# Editing a nanobody against a DUF2059 protein

The target was a DUF2059 domain-containing protein from Vibrionales.

Target sequence: MKVSTGYKLLALASVILIAYGSAWLKAYSLSENYFAYAEQQYEQGELVTALKGMNKLELRIEDEYLGGYQQVIETWRNATLGPKPDAYYQSLDKPALIIEQLNEQQLMEFIEIYVQLDSRYVPTAADQLRRLAKQSGNDALYQEMTEFLTEAFPRYKMKEI

Starting nanobody, numbered sequentially along the chain: EVQLQASGGGLVQAGGSLRLSCAASGRLSFLSPIAWFRQAPGKEREFVTAIGQSGVIYSYTDSVKGRFTISRDNAKNTVYLEMNSLKPEDTAVYYCATNNRYRYPPEFTEEYFDYWGQGTQVTVSS

In silico complex, binder last:
Amino acid sequence: MKVSTGYKLLALASVILIAYGSAWLKAYSLSENYFAYAEQQYEQGELVTALKGMNKLELRIEDEYLGGYQQVIETWRNATLGPKPDAYYQSLDKPALIIEQLNEQQLMEFIEIYVQLDSRYVPTAADQLRRLAKQSGNDALYQEMTEFLTEAFPRYKMKEI
Amino acid sequence: EVQLQASGGGLVQAGGSLRLSCAASGRLSFLSPIAWFRQAPGKEREFVTAIGQSGVIYSYTDSVKGRFTISRDNAKNTVYLEMNSLKPEDTAVYYCATNNRYRYPPEFTEEYFDYWGQGTQVTVSS
């Protein structure tokens, strides 16, 4: 049986497209599961869990990995794969929204846990704590967060108060 | 200026329990942990465990894991070390320490802690 070079090239292109589509569908499915989990946690008031999800390294032996809004965003932020799902766009504002809802104790705990593990939102949380301290007249905490941000995150631009 | 006061040491038989307290006064950075160290006779001071101002537990040294529990009482600004199933190897002077120089110490070794309470002796007899 003789197969032209054109048909061989079409067959190769088809395999590549199927592989690409399969990868996209898997990323889409994972993102939908992470988003659904994040939305459920958010509605239950589990704000930090909604943002960060379960830490896979801490829970992977016995528990199914469950991601949060951060994982949805990270899956698609730099992707060149096909269209980004609605879950990605719905997640983009959630980190700032969640951090604005945390109380002083939750912000302190968030910063202590994540400053070494994953500092992606730590400066945002510290800036929010700084703002809350100013509003409550806690000058010591306000000054401490200002110094922390200046020293640890010098490129972060603090919000005006 | 931070002042720490450790208490609760004593003599106990193997298998027994003790509760150490570390009362803090003065202003601490909220990222400054309060740590317990211990020094057995003839040995260097070693890290035991540490807790953050928000209650986050940083770690336990392997030899005490599962037997010792660190906690804090925010109302009293006091940190506790509950020591259970004590062994003769736990015999040491126990110190609490903290640091305002490093908001998160790079390592939990004595060189990164500036403020030390007086030690409290724990003696575990066999």

All structures and binding effects were computed rather than measured, with a model's interface score as the judge.

## CDR1 and its neighbouring loops

The first mutant was R27D+L31Q+G52S. In the starting binder, which served as the template, R27 grazed target A140, L31 lay against target F148, and G52 sat just within reach of target E112. Predicted affinity was lower, and the mutant could not be placed on the target with confidence. Making the hydrophobic L31 polar may have hurt, but the three edits could not be separated.

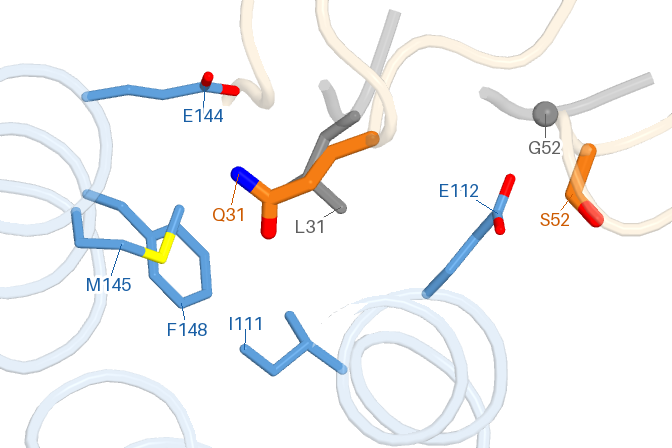
L31Q and G52S near target I111, E112, E144, M145 and F148, with old side chains gray, new ones orange and target residues blue. Only one of the repeated predictions is pictured each time, with dashes for its possible hydrogen bonds; only those that persist from model to model count as bonds in the text.

Q53K changed a CDR2 residue whose backbone hydrogen-bonded to target E112. The predicted effect was neutral. Lysine kept the bond, and binder V56 added a contact with target E109. A bond made through the main chain probably left some freedom in the side chain.

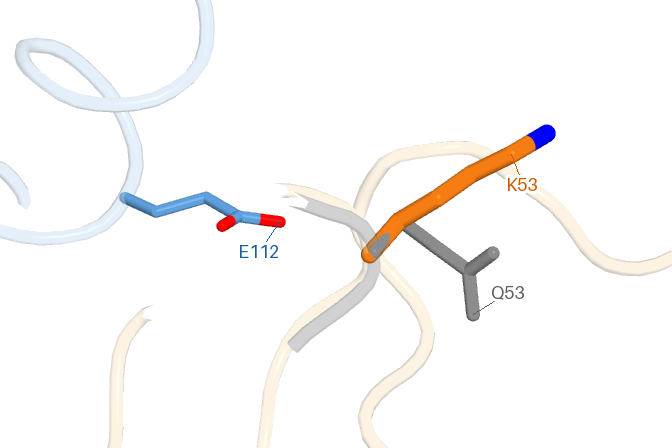
Q53K beside target E112.

L28V shortened a CDR1 residue with no lasting target contact. The mutant matched the template in silico. Valine also stayed clear of the target, and new hydrogen bonds from the L31 backbone to target E144 and from Y104 to the backbone of target V115 brought no evident benefit.

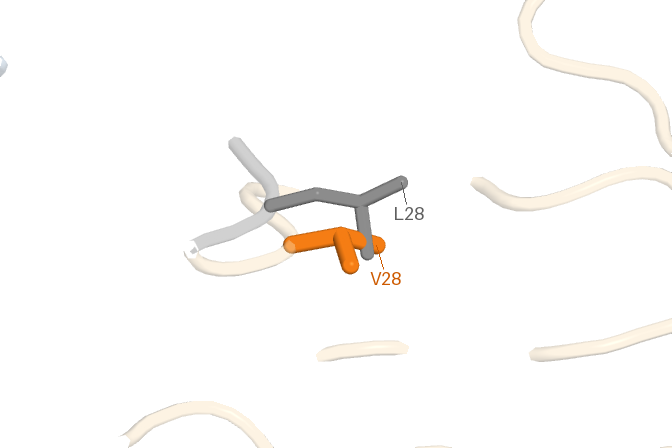
L28V, with no target residue close enough to draw.

R27H replaced the arginine that skimmed target A140. Predicted affinity was essentially unchanged. Histidine only brushed target E144, suggesting a peripheral position.

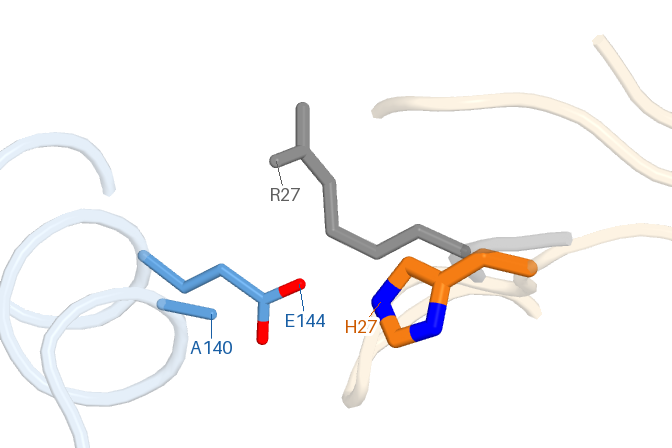
R27H near target A140 and E144.

S29Y+L31F+Y104L altered a serine hydrogen-bonded to target E144, the leucine on target F148, and a CDR3 tyrosine resting on target V115 and Q116. By the score, the mutant was level with the template. Y29 packed against E144 in place of the hydrogen bond, F31 spread over target I111, V115 and F148, and L104 kept only Q116. Gains and losses may have cancelled.

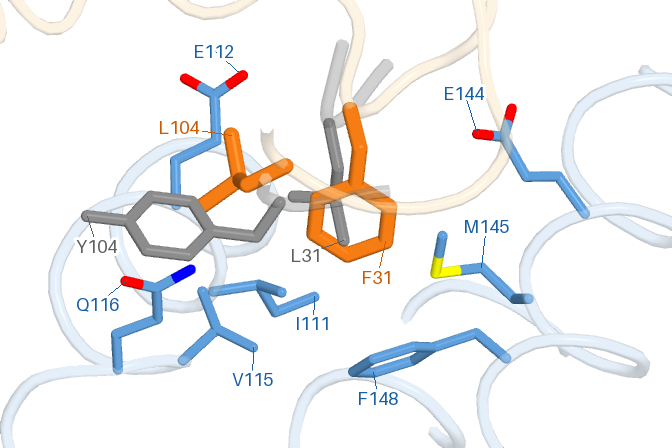
L31F and Y104L among target I111, E112, V115, Q116, E144, M145 and F148.

S54P replaced a CDR2 serine that lay against target E109 and hydrogen-bonded to target E112 through both backbone and side chain. This mutant was a poorer predicted binder, with no reliable bound structure. Proline has neither a hydroxyl nor a backbone NH, so it probably could not supply the bonds that the carboxylate had accepted.

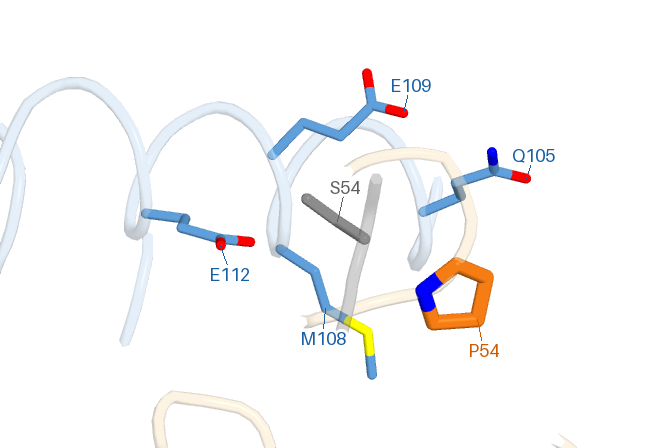
S54P near target Q105, M108, E109 and E112.

## CDR3 and the helix bearing target F148

R101K exchanged one positive side chain for another at a position without a persistent target contact. Predicted affinity was much higher, and the mutant became the template. Lysine lightly touched target E147 and E151, while binder L31 gained packing on target M145. The shorter side chain may have fitted better beside these acids, although such light contacts did not account for so large a gain.

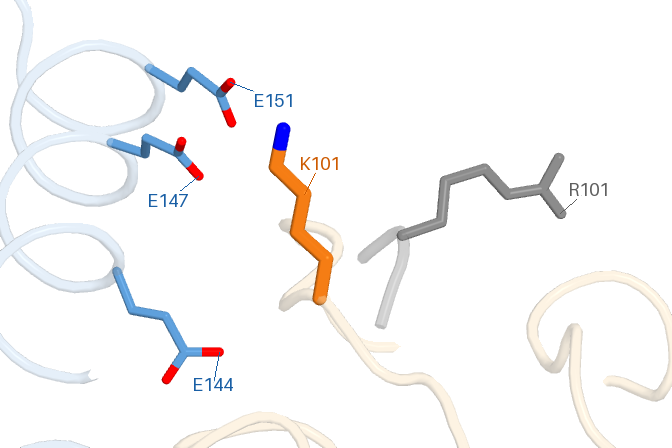
R101K near target E144, E147 and E151, with the old binder laid onto the new pose.

Y102G removed a ring that rested on target F148 in the new template. The predicted effect was strongly negative. Glycine made no stable contact, and the binder also lost the packing of F30 on target L141, L31 on target I111 and Y104 on target A152. New contacts, including a salt bridge from R103 to target E151, did not compensate. Uncovering F148 and loosening the loop were likely causes.

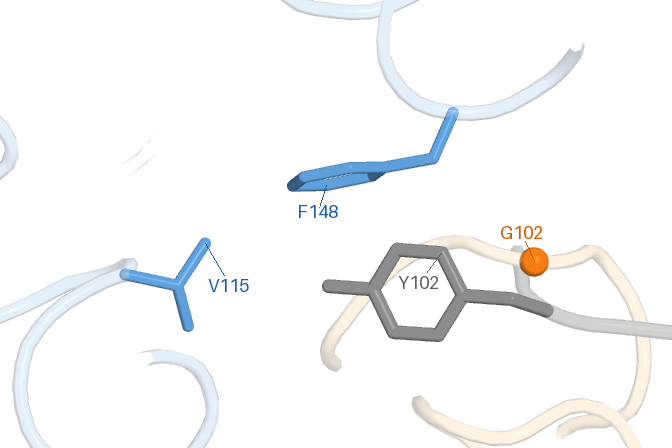
Y102G near target V115 and F148.

## CDR2 and the surface around target E112

S54I replaced the serine, which by then packed on target M108 and E109, bonded through its backbone to target Q105 and E112, and offered its hydroxyl to E112. The mutant underperformed in silico. Isoleucine kept the packing and the backbone bond to E112, but lost the other two bonds. The backbones of binder G55 and V56 gained bonds to E112, yet apparently could not make up for the missing hydroxyl.

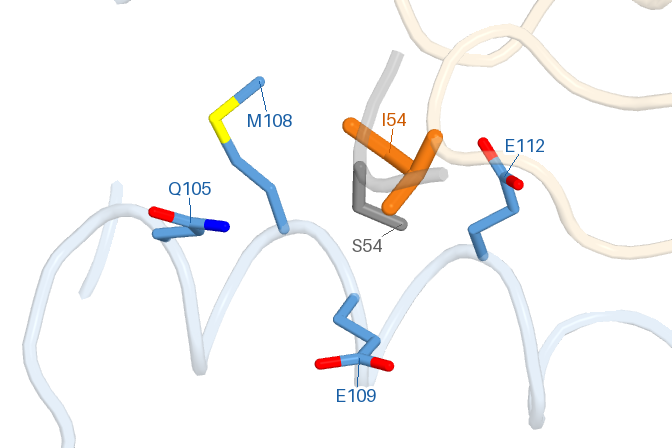
S54I beside target Q105, M108, E109 and E112.

Y58N replaced a tyrosine in only glancing contact with target E112. Predicted affinity fell. The shorter asparagine held no regular contact, so the ring may have contributed more than its light touch implied.

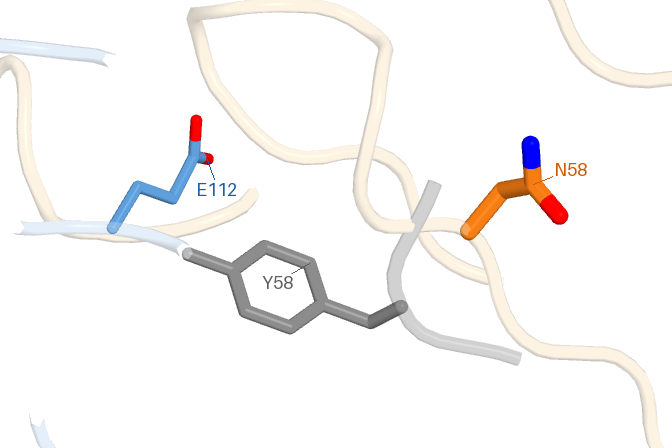
Y58N near target E112.

Y58R put a long, positive side chain in place of the same tyrosine. It was inferior by the score, even though arginine hydrogen-bonded to target Q116. Together, the two mutants suggested that the ring supplied shape or loop support that neither polar replacement could.

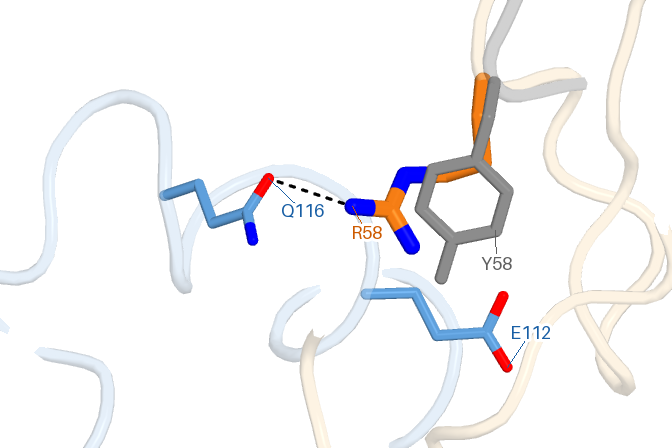
Y58R near target E112 and Q116.

V56N changed a valine nestled against target E109 and I113. The predicted effect was negative. Asparagine fell out of contact, L31 left target M145, and the backbone of P106 lost its bond to target Q116. An amide was probably a poor partner for the nonpolar I113.

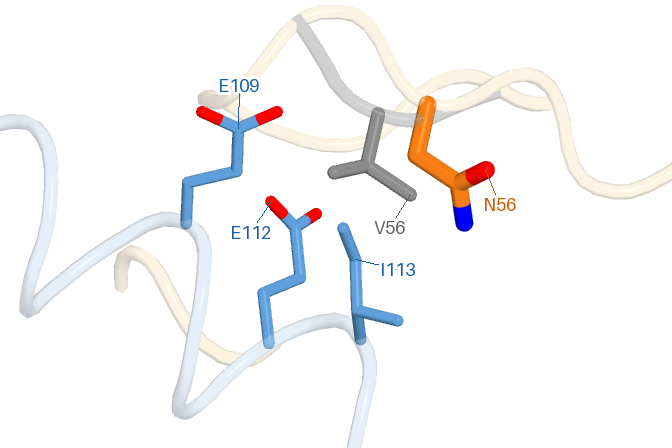
V56N near target E109, E112 and I113.

## CDR1 beside target L141

F30Y added a hydroxyl to a ring that packed on target M108, L141 and E144, at a position whose backbone bonded to E144. The mutant outperformed the template in silico and replaced it. Tyrosine hydrogen-bonded to target N138 and packed on A140 in place of M108, keeping the other contacts. Binder L31 took up M108, and Y104 reached target F148. The site seemed to suit an aromatic ring with a polar tip.

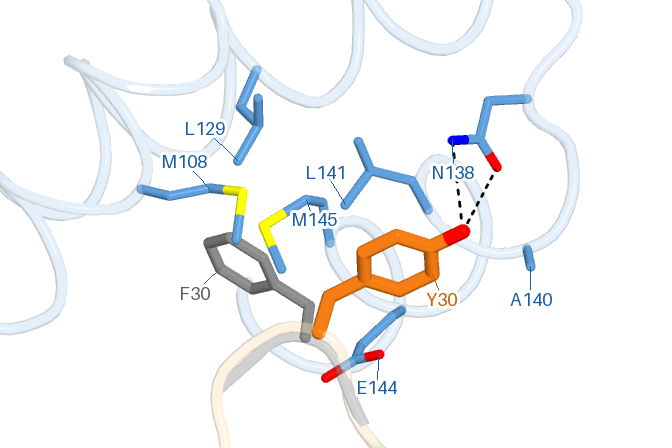
F30Y among target M108, L129, N138, A140, L141, E144 and M145.

## CDR2 and CDR3 along target Q105 to Q116

S54T added a methyl group to the serine that bonded to target Q105 and E112 and lay on M108 and E109. Predicted affinity held steady, and the edit was not retained. Threonine lost the Q105 bond but preserved both bonds to E112. Since isoleucine is also branched, the comparison pointed to the hydroxyl as the feature that mattered.

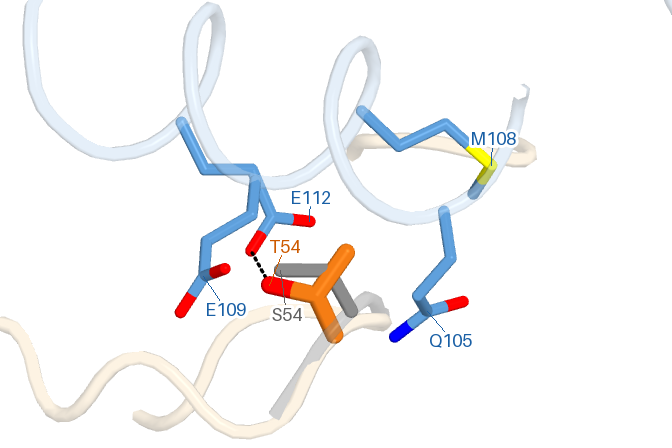
S54T beside target Q105, M108, E109 and E112.

G52R placed a large side chain where glycine had scarcely reached target E112. The mutant was a far poorer predicted binder. Arginine packed on E112 and bonded to its backbone and to target Q116. However, binder Q53 lost its bond to E112, and S54 lost target Q105 and M108. The added bulk probably displaced the loop.

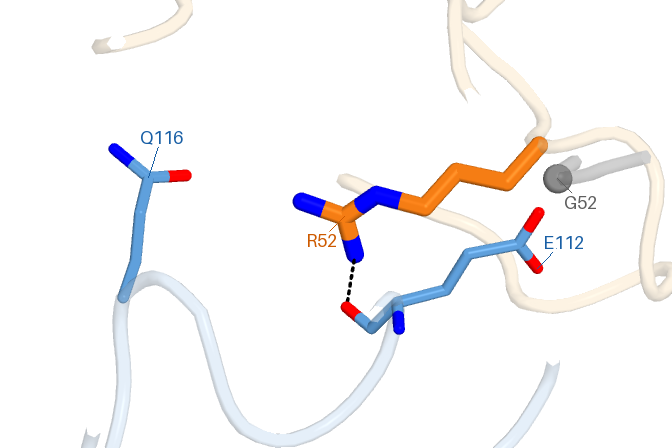
G52R beside target E112 and Q116.

S54T+Y102L+P106L changed the serine bonded to target E112, the tyrosine on target F148, and a proline that packed on target V115 and Q116 and bonded to Q116 through its backbone. The mutant was superior by the score, and all three edits entered the template. T54 kept both E112 bonds, and L106 reproduced the proline's contacts. L102 still covered F148 and, like L31, gained a backbone bond to target E144, while V56 left target E109 and Y104 left F148. Because S54T alone had been neutral, the gain probably involved one or both CDR3 edits, though neither was isolated.

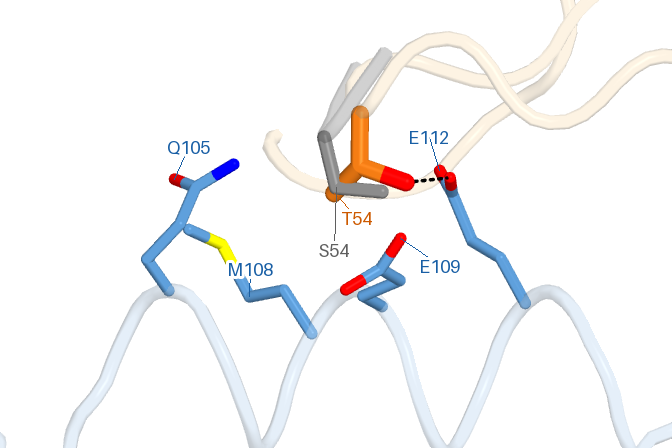
S54T, one edit of the triple mutant, beside target Q105, M108, E109 and E112.

G52K introduced lysine at the glycine bordering target E112. Predicted affinity dropped sharply. Lysine formed a salt bridge with E112, but the backbone bonds from Q53 to E112 and from L31 to target E144 disappeared, as did the packing of T54 on target M108. As with arginine, crowding appeared to outweigh a complementary charge.

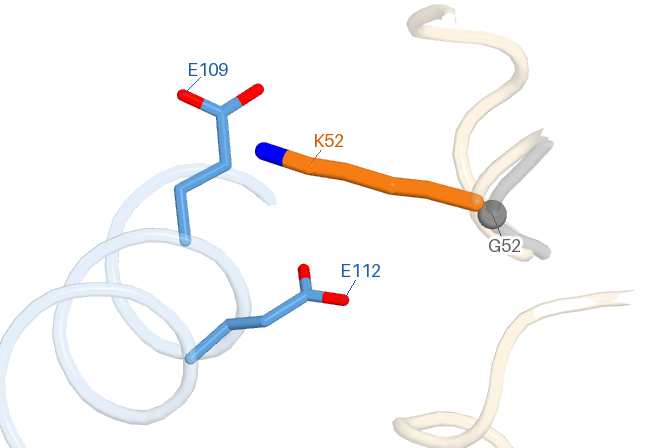
G52K near target E109 and E112, with the old binder laid onto the new pose.

G55D replaced another glycine at the fringe of target E112. The mutant underperformed the template in silico. Aspartate made the same marginal contact, which left the loss unexplained, although repulsion from the acidic surface or strain in the turn was possible.

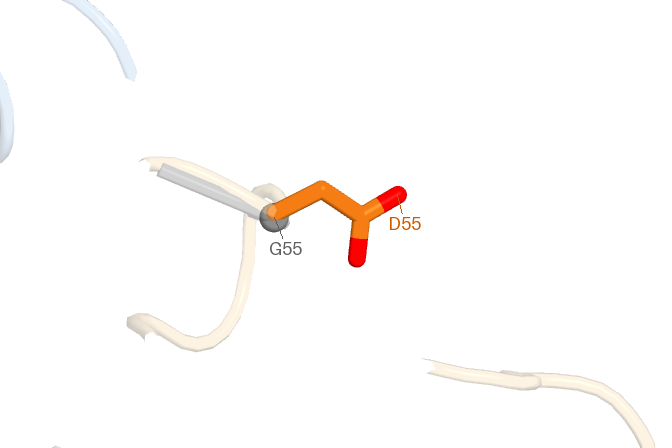
G55D, with no target residue close enough to draw.

## What the target wants from a binder

The best design carried F30Y+S54T+R101K+Y102L+P106L. Its interface was confidently modelled, and its predicted affinity was much higher than that of the starting nanobody.

Final sequence: EVQLQASGGGLVQAGGSLRLSCAASGRLSYLSPIAWFRQAPGKEREFVTAIGQTGVIYSYTDSVKGRFTISRDNAKNTVYLEMNSLKPEDTAVYYCATNNKLRYPLEFTEEYFDYWGQGTQVTVSS

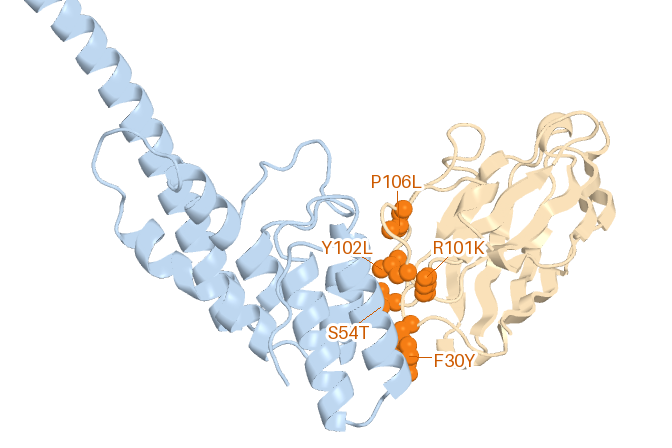
The final complex, with the target pale blue, the binder pale orange and side chains that differ from the start as orange spheres.

The predictions favored a binder that covered the target's nonpolar helix faces while hydrogen-bonding to two glutamates. Target E112 was served by the backbones of binder positions 53 and 54 and by serine or threonine at 54. Target E144 was served by S29 and the backbones of positions 30, 31 and 102.

Around these bonds, the favored side chains were tyrosine at 30, reaching target L141 and N138, and hydrophobic residues at 31, 56 and 102, covering target M108 and I111, I113, and F148 respectively. Binder Y104 and L106 covered target V115. Lysine was preferred to arginine at 101, and in the final model it formed a salt bridge with target E151.

The predictions argued against long side chains at 52, proline or isoleucine at 54, aspartate at 55, asparagine at 56, asparagine or arginine in place of Y58, and glycine at 102. Even on this acidic surface, a new salt bridge was not favored when it came at the cost of existing packing and backbone bonds.